# Fitting a nanobody to a Nitrospira nucleotidyltransferase domain

The surface this nanobody covers is mostly helical, with a hydrophobic patch beside a run of acidic side chains. It belongs to a polymerase beta nucleotidyltransferase domain-containing protein from Nitrospira.

Target sequence: MLQQALMLRPKLIAEEVARLARHILGHGITVVWFGSWPKGTARPHADIDIAISAADEIPLQQMAVLQEAIDDIATLHEIDLIDLHTVSEPFREEILRHGMFL

Starting nanobody: EVQLVESGGGLVQAGGSLRLSCAASGFTVSSSIMGWYRQAPGKQRVVVASITSRGLTFYSNSVKGRFTISRDNAKNTVYLQMNSLKPEDTAVYYCAKFSSSIYLSGGDEYTYWGQGTQVTVSS

In silico complex, binder last:
């Protein structure tokens, strides 16, 4: 792909994050792309916001490992990762209502 | 040849503060995921804080807001600043280095440990 590291679109980046998350955390997790990109309000360099839901709160060590793997993705976008079990109920509902499931 | 040497443990009264240090050799702390674990008597060793190679930090709920993990790359040293200590923080604290190359293989990790340093919080 000519557009490898330099032309990765936010959707392709979010899909790669989902792939890494399932590799590290297991294939039964839910991954949701949320925030301004799926809403269509993103500015050109807006963060890529990813929420994850596993059976239980994701262990701190696994989150650190996943973040390390995500940092190796070649992109200028900041990739923000959250665990749906750790956010407030209103915020979880907002993510699930407006996010894109990956 | 990876070595991790913890120091700074001791006896402290509840509400007090303590700073743990982890001197590393055989690798560069800023190129690895580093963490602090603790093990209370009769309990499993559990993570309390981690720092990624980029410097992002993660904390367990039991220490969030009270403990701070940091590093000094020039000294190749990782720190754990522990404030507002409670008797339930009493444990042996271990510094850990994680192998970042393992996350592609399904979650098995090599973890290198130090010898541990005892922290005792009296009421």
């Amino acid at each position: 792909m000519l557009q490898q590291a330099l032309m990765l679109r936010p959707k392709l980046i979010a899909e790669e994050v989902a792939r890494l998350a399932r590799h590290i955390l297991g294939h039964g997790i839910t991954v949701v792309w949320f925030g301004s990109w799926p809403k269509g309000t993103a500015r050109p360099h807006a963060d890529i916001d990813i929420a994850i839901s596993a059976a239980d709160e994701i262990p701190l060590q696994q989150m650190a490992v996943l973040q390390e793997a995500i940092d190796d993705i070649a992109t200028l976008h900041e990739i923000d990762l959250i665990d749906l079990h750790t956010v407030s109920e209103p915020f979880r509902e907002e993510i699930l209502r407006h996010g894109m499931f990956l | 040849e990876v070595q991790l040497v913890e120091s700074g443990g001791g006896l402290v009264q509840a509400g007090g503060s303590l700073r743990l240090s982890c001197a590393a050799s055989g690798f560069t702390v800023s190129s690895s995921i580093m963490g602090w674990y603790r093990q209370a008597p009769g309990k499993q060793r559990v993570v309390v804080a981690s720092i990624t190679s980029r410097g992002l930090t993660f904390y367990s709920n039991s220490v969030k807001g009270r403990f701070t993990i940091s590093r000094d790359n020039a000294k190749n040293t990782v720190y754990l600043q522990m404030n507002s200590l409670k008797p339930e923080d009493t444990a042996v604290y271990y510094c850990a280095k994680f192998s970042s190359s393992i996350y592609l293989s399904g979650g098995d990790e090599y973890t290198y440990w130090g010898q541990g340093t005892q922290v005792t919080v009296s009421s």

All structures and binding outcomes here are computed, so experiments might disagree. Numbering runs sequentially along each chain, not by an antibody scheme. Every change is in the binder, whose binding loops are CDR1, CDR2 and CDR3.

## Design 1

Binder S50 grazes target L60 and A64, while binder F98 rests on target Q61 and binder E109 brushes it. Would you keep or drop S50W, F98L and E109P together?

Prediction: Drop them; binding suffers. No reliable pose emerges, so contacts cannot show which change is responsible.

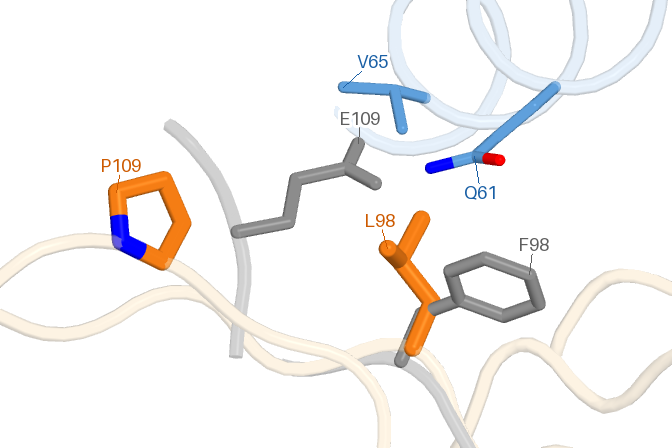
F98L and E109P overlaid on the earlier pose near target Q61 and V65, with old side chains gray, new ones orange and target residues blue. Throughout, dashed lines are the polar contacts of just the one model drawn; the description keeps to bonds found in a majority of the models.

## Design 2

Binder I33, in CDR1, lies against target A64, V65 and E68. Is I33R favourable for binding?

Prediction: No, unfavourable. The pose is uncertain, but a long, charged side chain may suit this partly hydrophobic spot poorly.

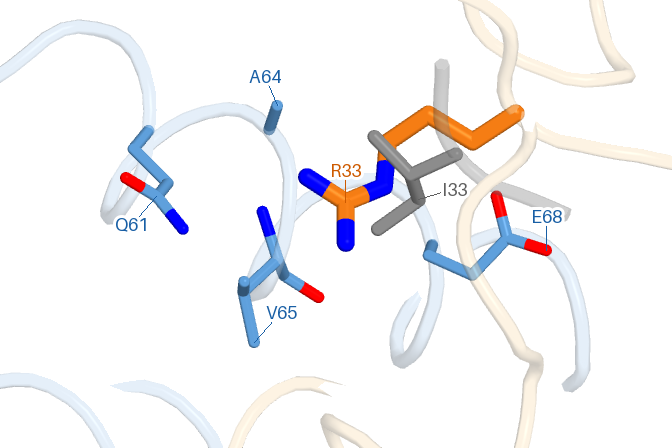
I33R beside target Q61, A64, V65 and E68.

## Design 3

Binder G106, in CDR3, just reaches target H23. How does G106D affect the thermodynamic favourability of binding?

Prediction: It is essentially unaffected. The aspartate finds no lasting partner and is not retained.

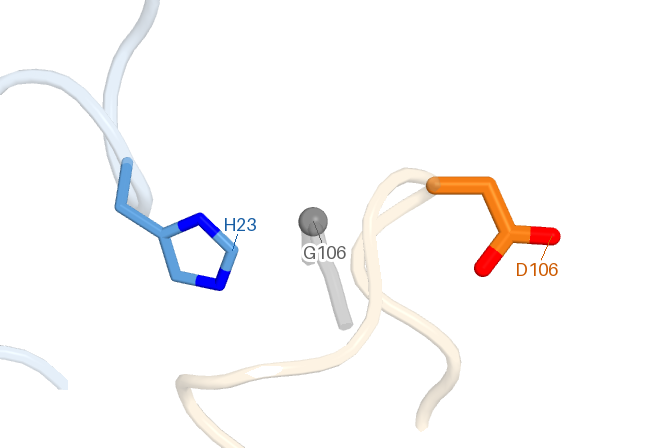
G106D beside target H23.

## Design 4

I33L rearranges the branching of the side chain facing target A64, V65 and E68. Does it outperform the running best at binding?

Prediction: Yes, and it becomes the running best. Leucine keeps those neighbours and adds a backbone hydrogen bond to target E68. Binder S50 gains a hydrogen bond to target Q61, while binder T52 leaves target A64. The new shape may seat the loop better.

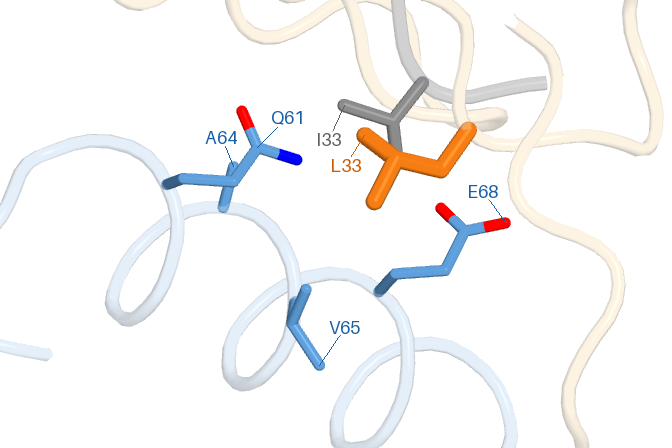
I33L beside target Q61, A64, V65 and E68.

## Design 5

Binder S53, in CDR2, hydrogen-bonds to target E68 through its backbone and side chain. Would you keep S53N?

Prediction: Drop it; binding suffers greatly. No dependable pose is found. Asparagine may be unable to reproduce the geometry of serine's hydroxyl.

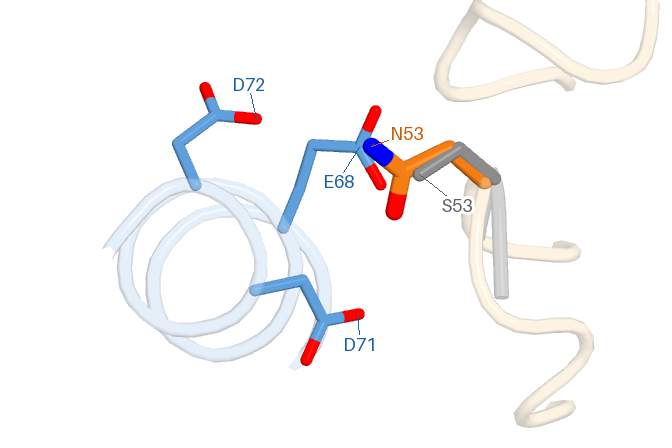
S53N overlaid on the earlier pose, near target E68, D71 and D72.

## Design 6

Binder F58 covers target L60, M63 and A64, binder S32 skims target E68, and binder Y110 has no stable contact. Are S32K, F58Y and Y110R favourable together?

Prediction: No, strongly unfavourable. Placing a hydroxyl on the hydrophobic patch could be costly, but with combined changes and an unresolved pose, the cause stays open.

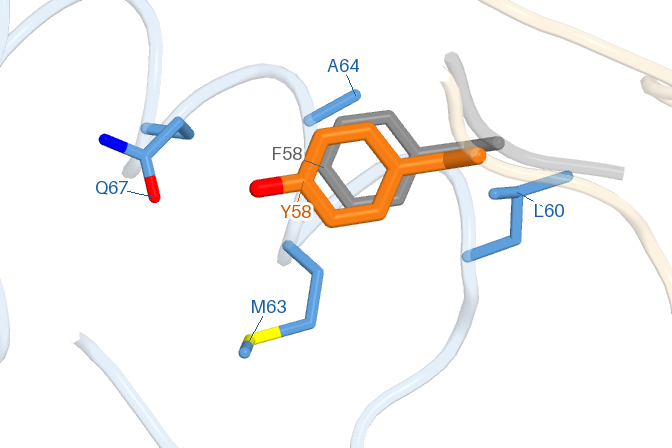
F58Y beside target L60, M63, A64 and Q67.

## Design 7

Binder S50 hydrogen-bonds to target Q61, and binder F98 now lacks a steady partner. How do S50L and F98T affect the favourability of binding?

Prediction: It goes up, and both join I33L in the running best. Binder L50 nestles against target L60, Q61 and A64, while binder Y37 regains a hydrogen bond to that glutamine, which binder T98 only grazes. Fuller hydrophobic packing is a plausible reason, though neither change is tested alone.

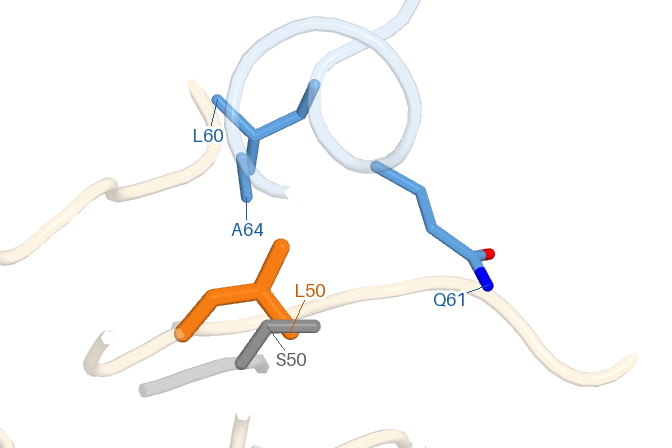
S50L beside target L60, Q61 and A64.

## Design 8

Binder S53 still hydrogen-bonds to target E68. In this new background, does S53N outperform the running best?

Prediction: No, it falls far short. Asparagine touches target E68 and keeps the backbone bond, but loses the side-chain bond. Binder L33 loses contacts with target A64, V65 and E68. These losses apparently outweigh a new salt bridge from binder R54 to target D72.

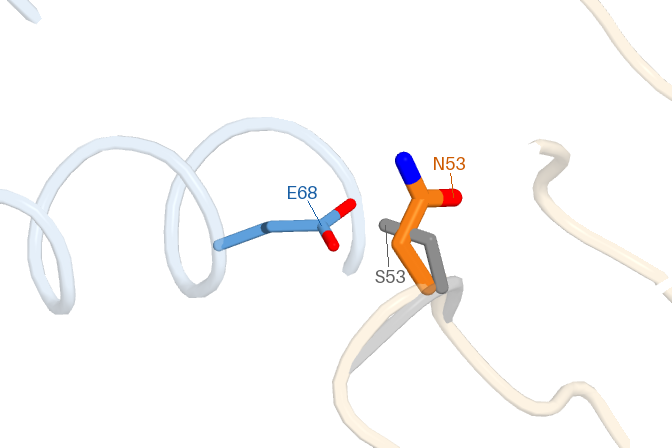
S53N beside target E68, with the old binder overlaid on the new pose.

## Design 9

S53A removes the hydroxyl that bonds to target E68. Would you keep it or drop it?

Prediction: Drop it; binding suffers. Alanine retains only the backbone bond. Binder T52 gains contact with target E68, but binder R54 loses its salt bridge to target D71. The hydroxyl seems to help anchor this loop.

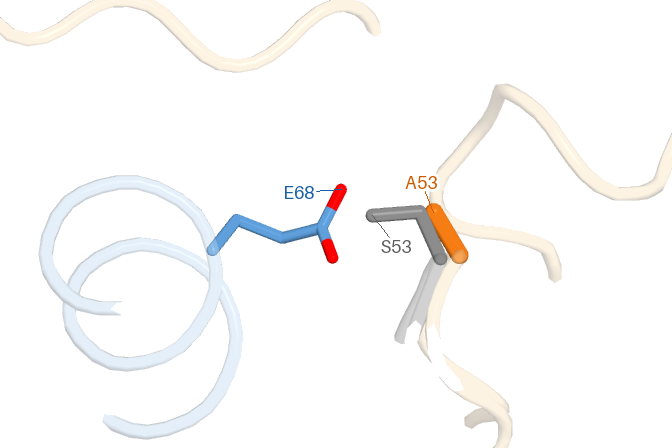
S53A beside target E68.

## Design 10

Binder S53 bonds to target E68, binder L56 leans on target Q67, and binder Y103 currently has no lasting contact. Are S53R, L56R and Y103S favourable together?

Prediction: Yes, favourable, and all three enter the running best. Binder R53 keeps the backbone bond and forms salt bridges with target E68 and D72. Binder R56 still touches target Q67 and bridges to target D71 and E78, while binder S103 stays unengaged.

Binder L33 gives up target V65 and its bond to target E68, and binder R54 loses its bridge to target E78. Matching long, positive side chains to the acidic patch probably more than compensates, although no single change can take the credit.

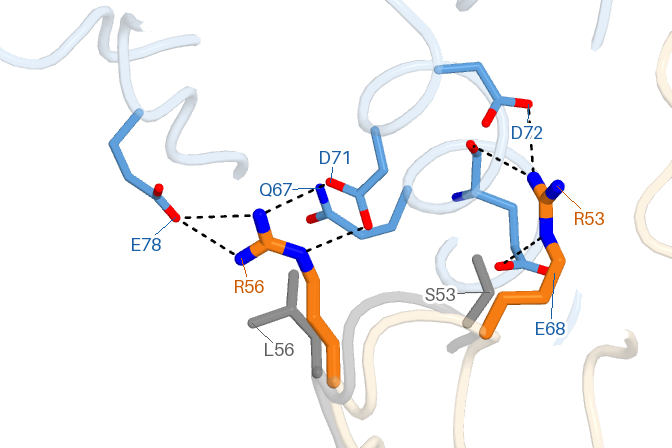
L56R and S53R beside target Q67, E68, D71, D72 and E78.

## Design 11

Binder I102, in CDR3, lightly touches target I24 and V65. How does I102Q affect the favourability of binding?

Prediction: It hardly moves, and the running best stands. Glutamine merely brushes target H23, suggesting a peripheral position.

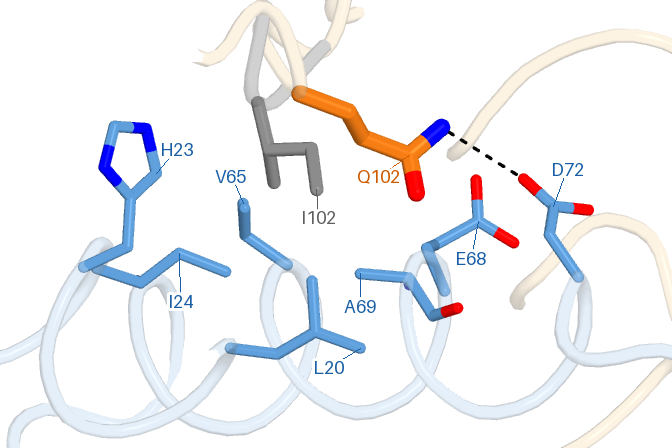
I102Q near target H23, I24, V65 and their neighbours.

## Design 12

Binder L33 contacts target A64, and binder S100 contacts target E68. Does a design with L33Y and S100Y outperform the running best?

Prediction: No, it underperforms badly. Binder Y33 reaches target A64, V65 and E68, and binder Y100 meets target V65. However, binder L50 leaves target A64, binder T52 leaves target E68, and binder R53 loses its bridge to target D72. The bulky rings may displace CDR2.

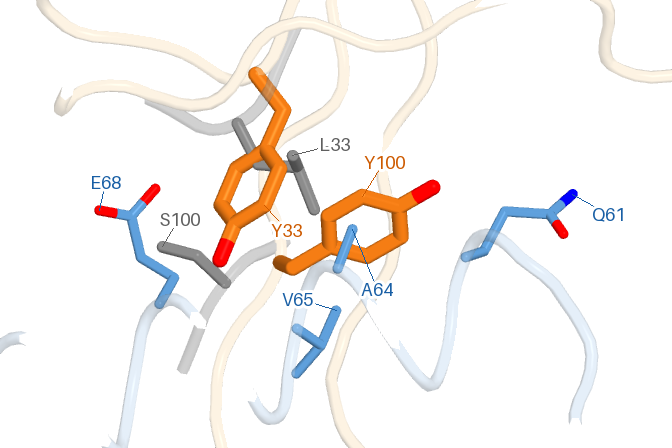
L33Y and S100Y beside target Q61, A64, V65 and E68.

## Design 13

Binder L50 sits against target L60, Q61 and A64, and binder R53 bridges to target E68 and D72. Would you keep the reversions L50S and R53S?

Prediction: Drop them; binding suffers. The serines hydrogen-bond to target Q61 and E68 respectively, which apparently cannot replace the lost packing and charge pairing.

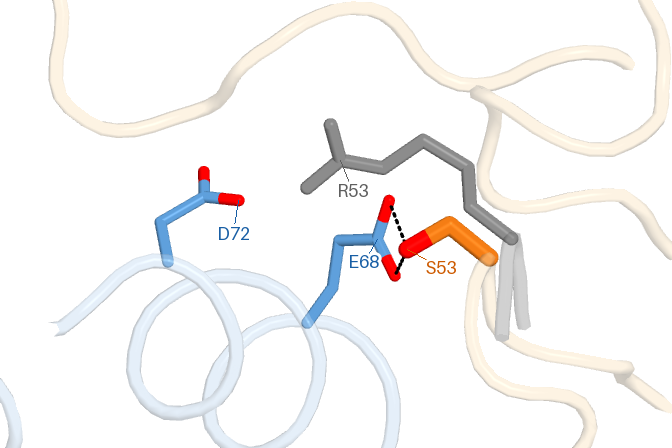
R53S beside target E68 and D72.

## Design 14

R53H replaces only the arginine paired with target E68 and D72. Is this a favourable change?

Prediction: No, unfavourable. Histidine hydrogen-bonds to both and touches target D71, but forms no salt bridge. Since histidine is mostly neutral, this suggests that arginine's charge matters.

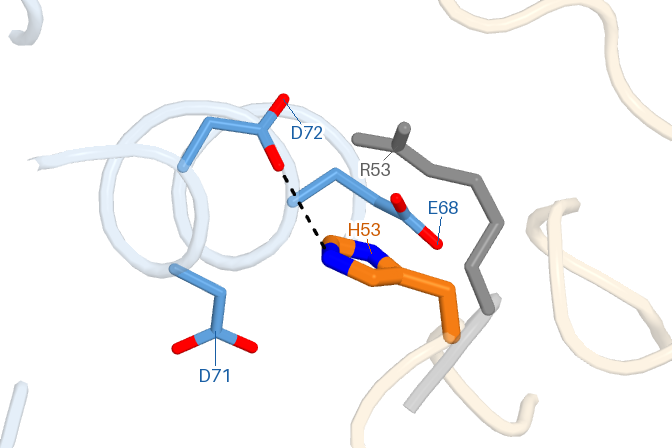
R53H beside target E68, D71 and D72.

## Design 15

Binder T52 and S100 touch target E68, while binder F58 spans target L60, M63, A64 and Q67. How do T52K, F58L and S100T affect the favourability of binding?

Prediction: It goes down sharply. Binder K52 hydrogen-bonds to target Q67 and bridges to target D71, and binder T100 stays on target E68. Yet binder L58 reaches only target L60, and binder L50 loses target Q61 and A64. An extra salt bridge seemingly cannot repay the thinner packing.

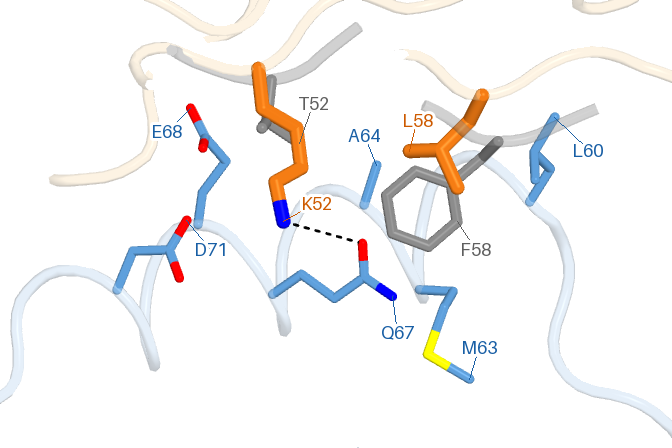
F58L and T52K beside target L60, M63, A64, Q67, E68 and D71.

## Design 16

Binder S99 grazes target V65, and binder I102 grazes target I24 and V65. Does combining S99L and I102Y outperform the running best?

Prediction: No, they perform alike, and neither change is kept. Binder Y102 meets target A69, while binder L99 has no stable partner. Contact at this edge appears to add little.

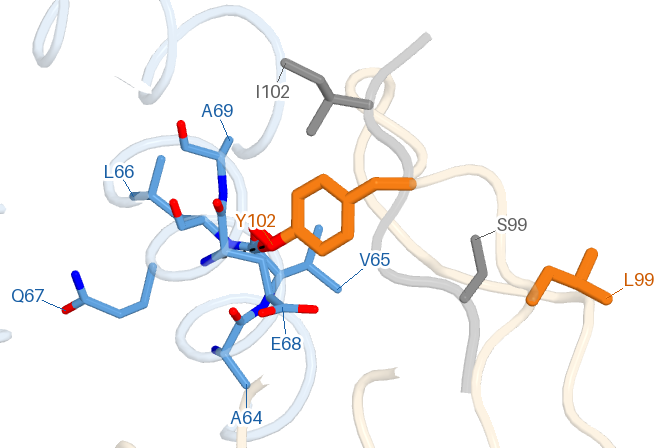
I102Y and S99L near target V65 and A69, with the old binder overlaid on the new pose.

## Design 17

Binder L50 contacts target L60, Q61 and A64, binder R53 pairs with target E68 and D72, and binder T111 is unengaged. Would you keep L50S and R53S with T111V?

Prediction: Drop them; binding suffers. Binder S50 only skims target L60 and A64, and binder S53 hydrogen-bonds to target E68 without salt bridges. Binder V111 finds no steady contact, so it probably offers no compensation.

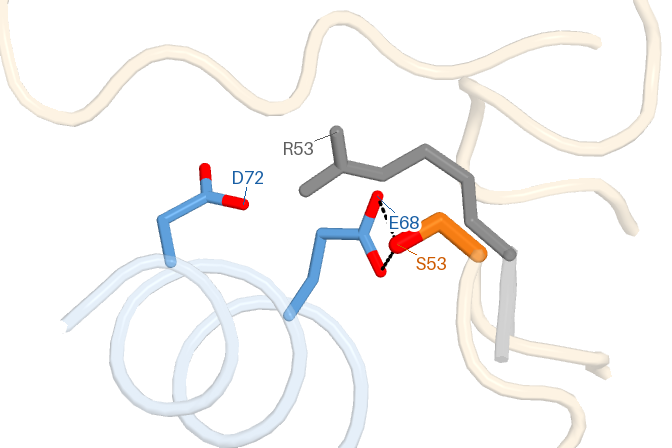
R53S beside target E68 and D72.

## Design 18

Binder R53 and R56 pair with the target's acidic patch, and binder F58 covers its hydrophobic one. Are R53F, R56N and F58A favourable together?

Prediction: No, strongly unfavourable. No trustworthy pose remains. Removing both charges and the ring at position 58 plausibly weakens the hold on both patches.

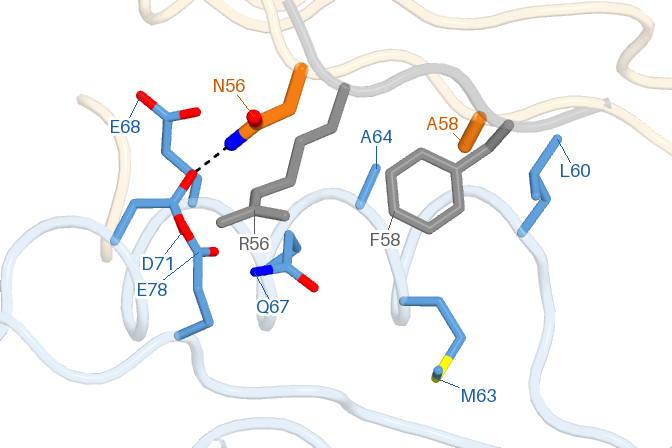
R56N and F58A near target L60, M63, A64, Q67, D71 and E78.

## Design 19

Binder T52, in CDR2, rests against target E68. How does T52Y affect the thermodynamic favourability of binding?

Prediction: It goes down sharply. The binder cannot be placed with confidence, and tyrosine may be too large for this site.

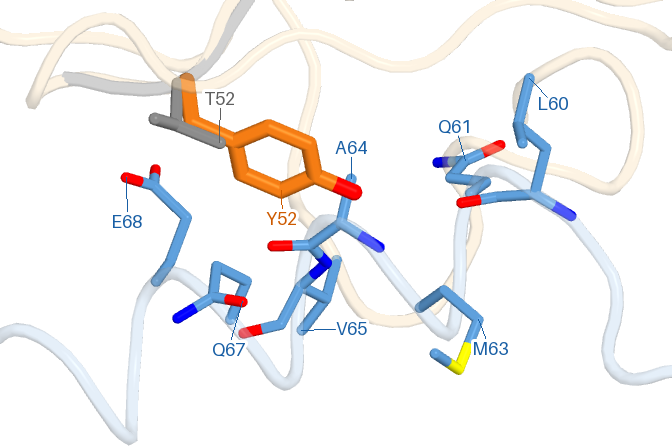
T52Y overlaid on the earlier pose, near target A64, Q67 and E68.

## What this target wants

The overall best is design 10, carrying I33L, S50L, S53R, L56R, F98T and Y103S. It is predicted to bind far better than the start, with moderate confidence in its interface.

Final sequence: EVQLVESGGGLVQAGGSLRLSCAASGFTVSSSLMGWYRQAPGKQRVVVALITRRGRTFYSNSVKGRFTISRDNAKNTVYLQMNSLKPEDTAVYYCAKTSSSISLSGGDEYTYWGQGTQVTVSS

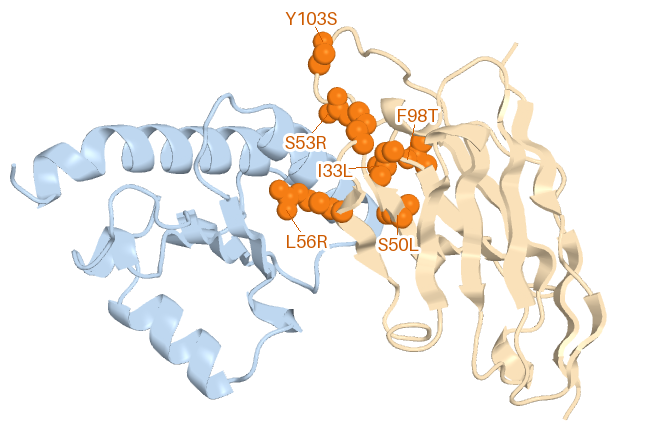
The final complex, with the target pale blue, the binder pale orange and side chains that differ from the start as orange spheres.

The predictions favour an interface carried mainly by CDR2. Over target L60, M63 and A64, they favour hydrophobic cover from binder L50 and F58, supported by leucine at position 33. In the binder's framework, V47 adds packing and Y37 hydrogen-bonds to target Q61. Opposite target E68, D71, D72 and E78, they favour arginines at binder positions 53 and 56. The evidence for positions 50, 56 and 58 comes only from combined changes.

The predictions argue against arginine at binder position 33, tyrosine at 52, and asparagine, alanine or histidine at 53. Changes at the CDR3 fringe, at positions 99, 102 and 106, make little computed difference. Above all, the predictions favour preserving hydrophobic packing and charge pairing together over adding a contact that disturbs either.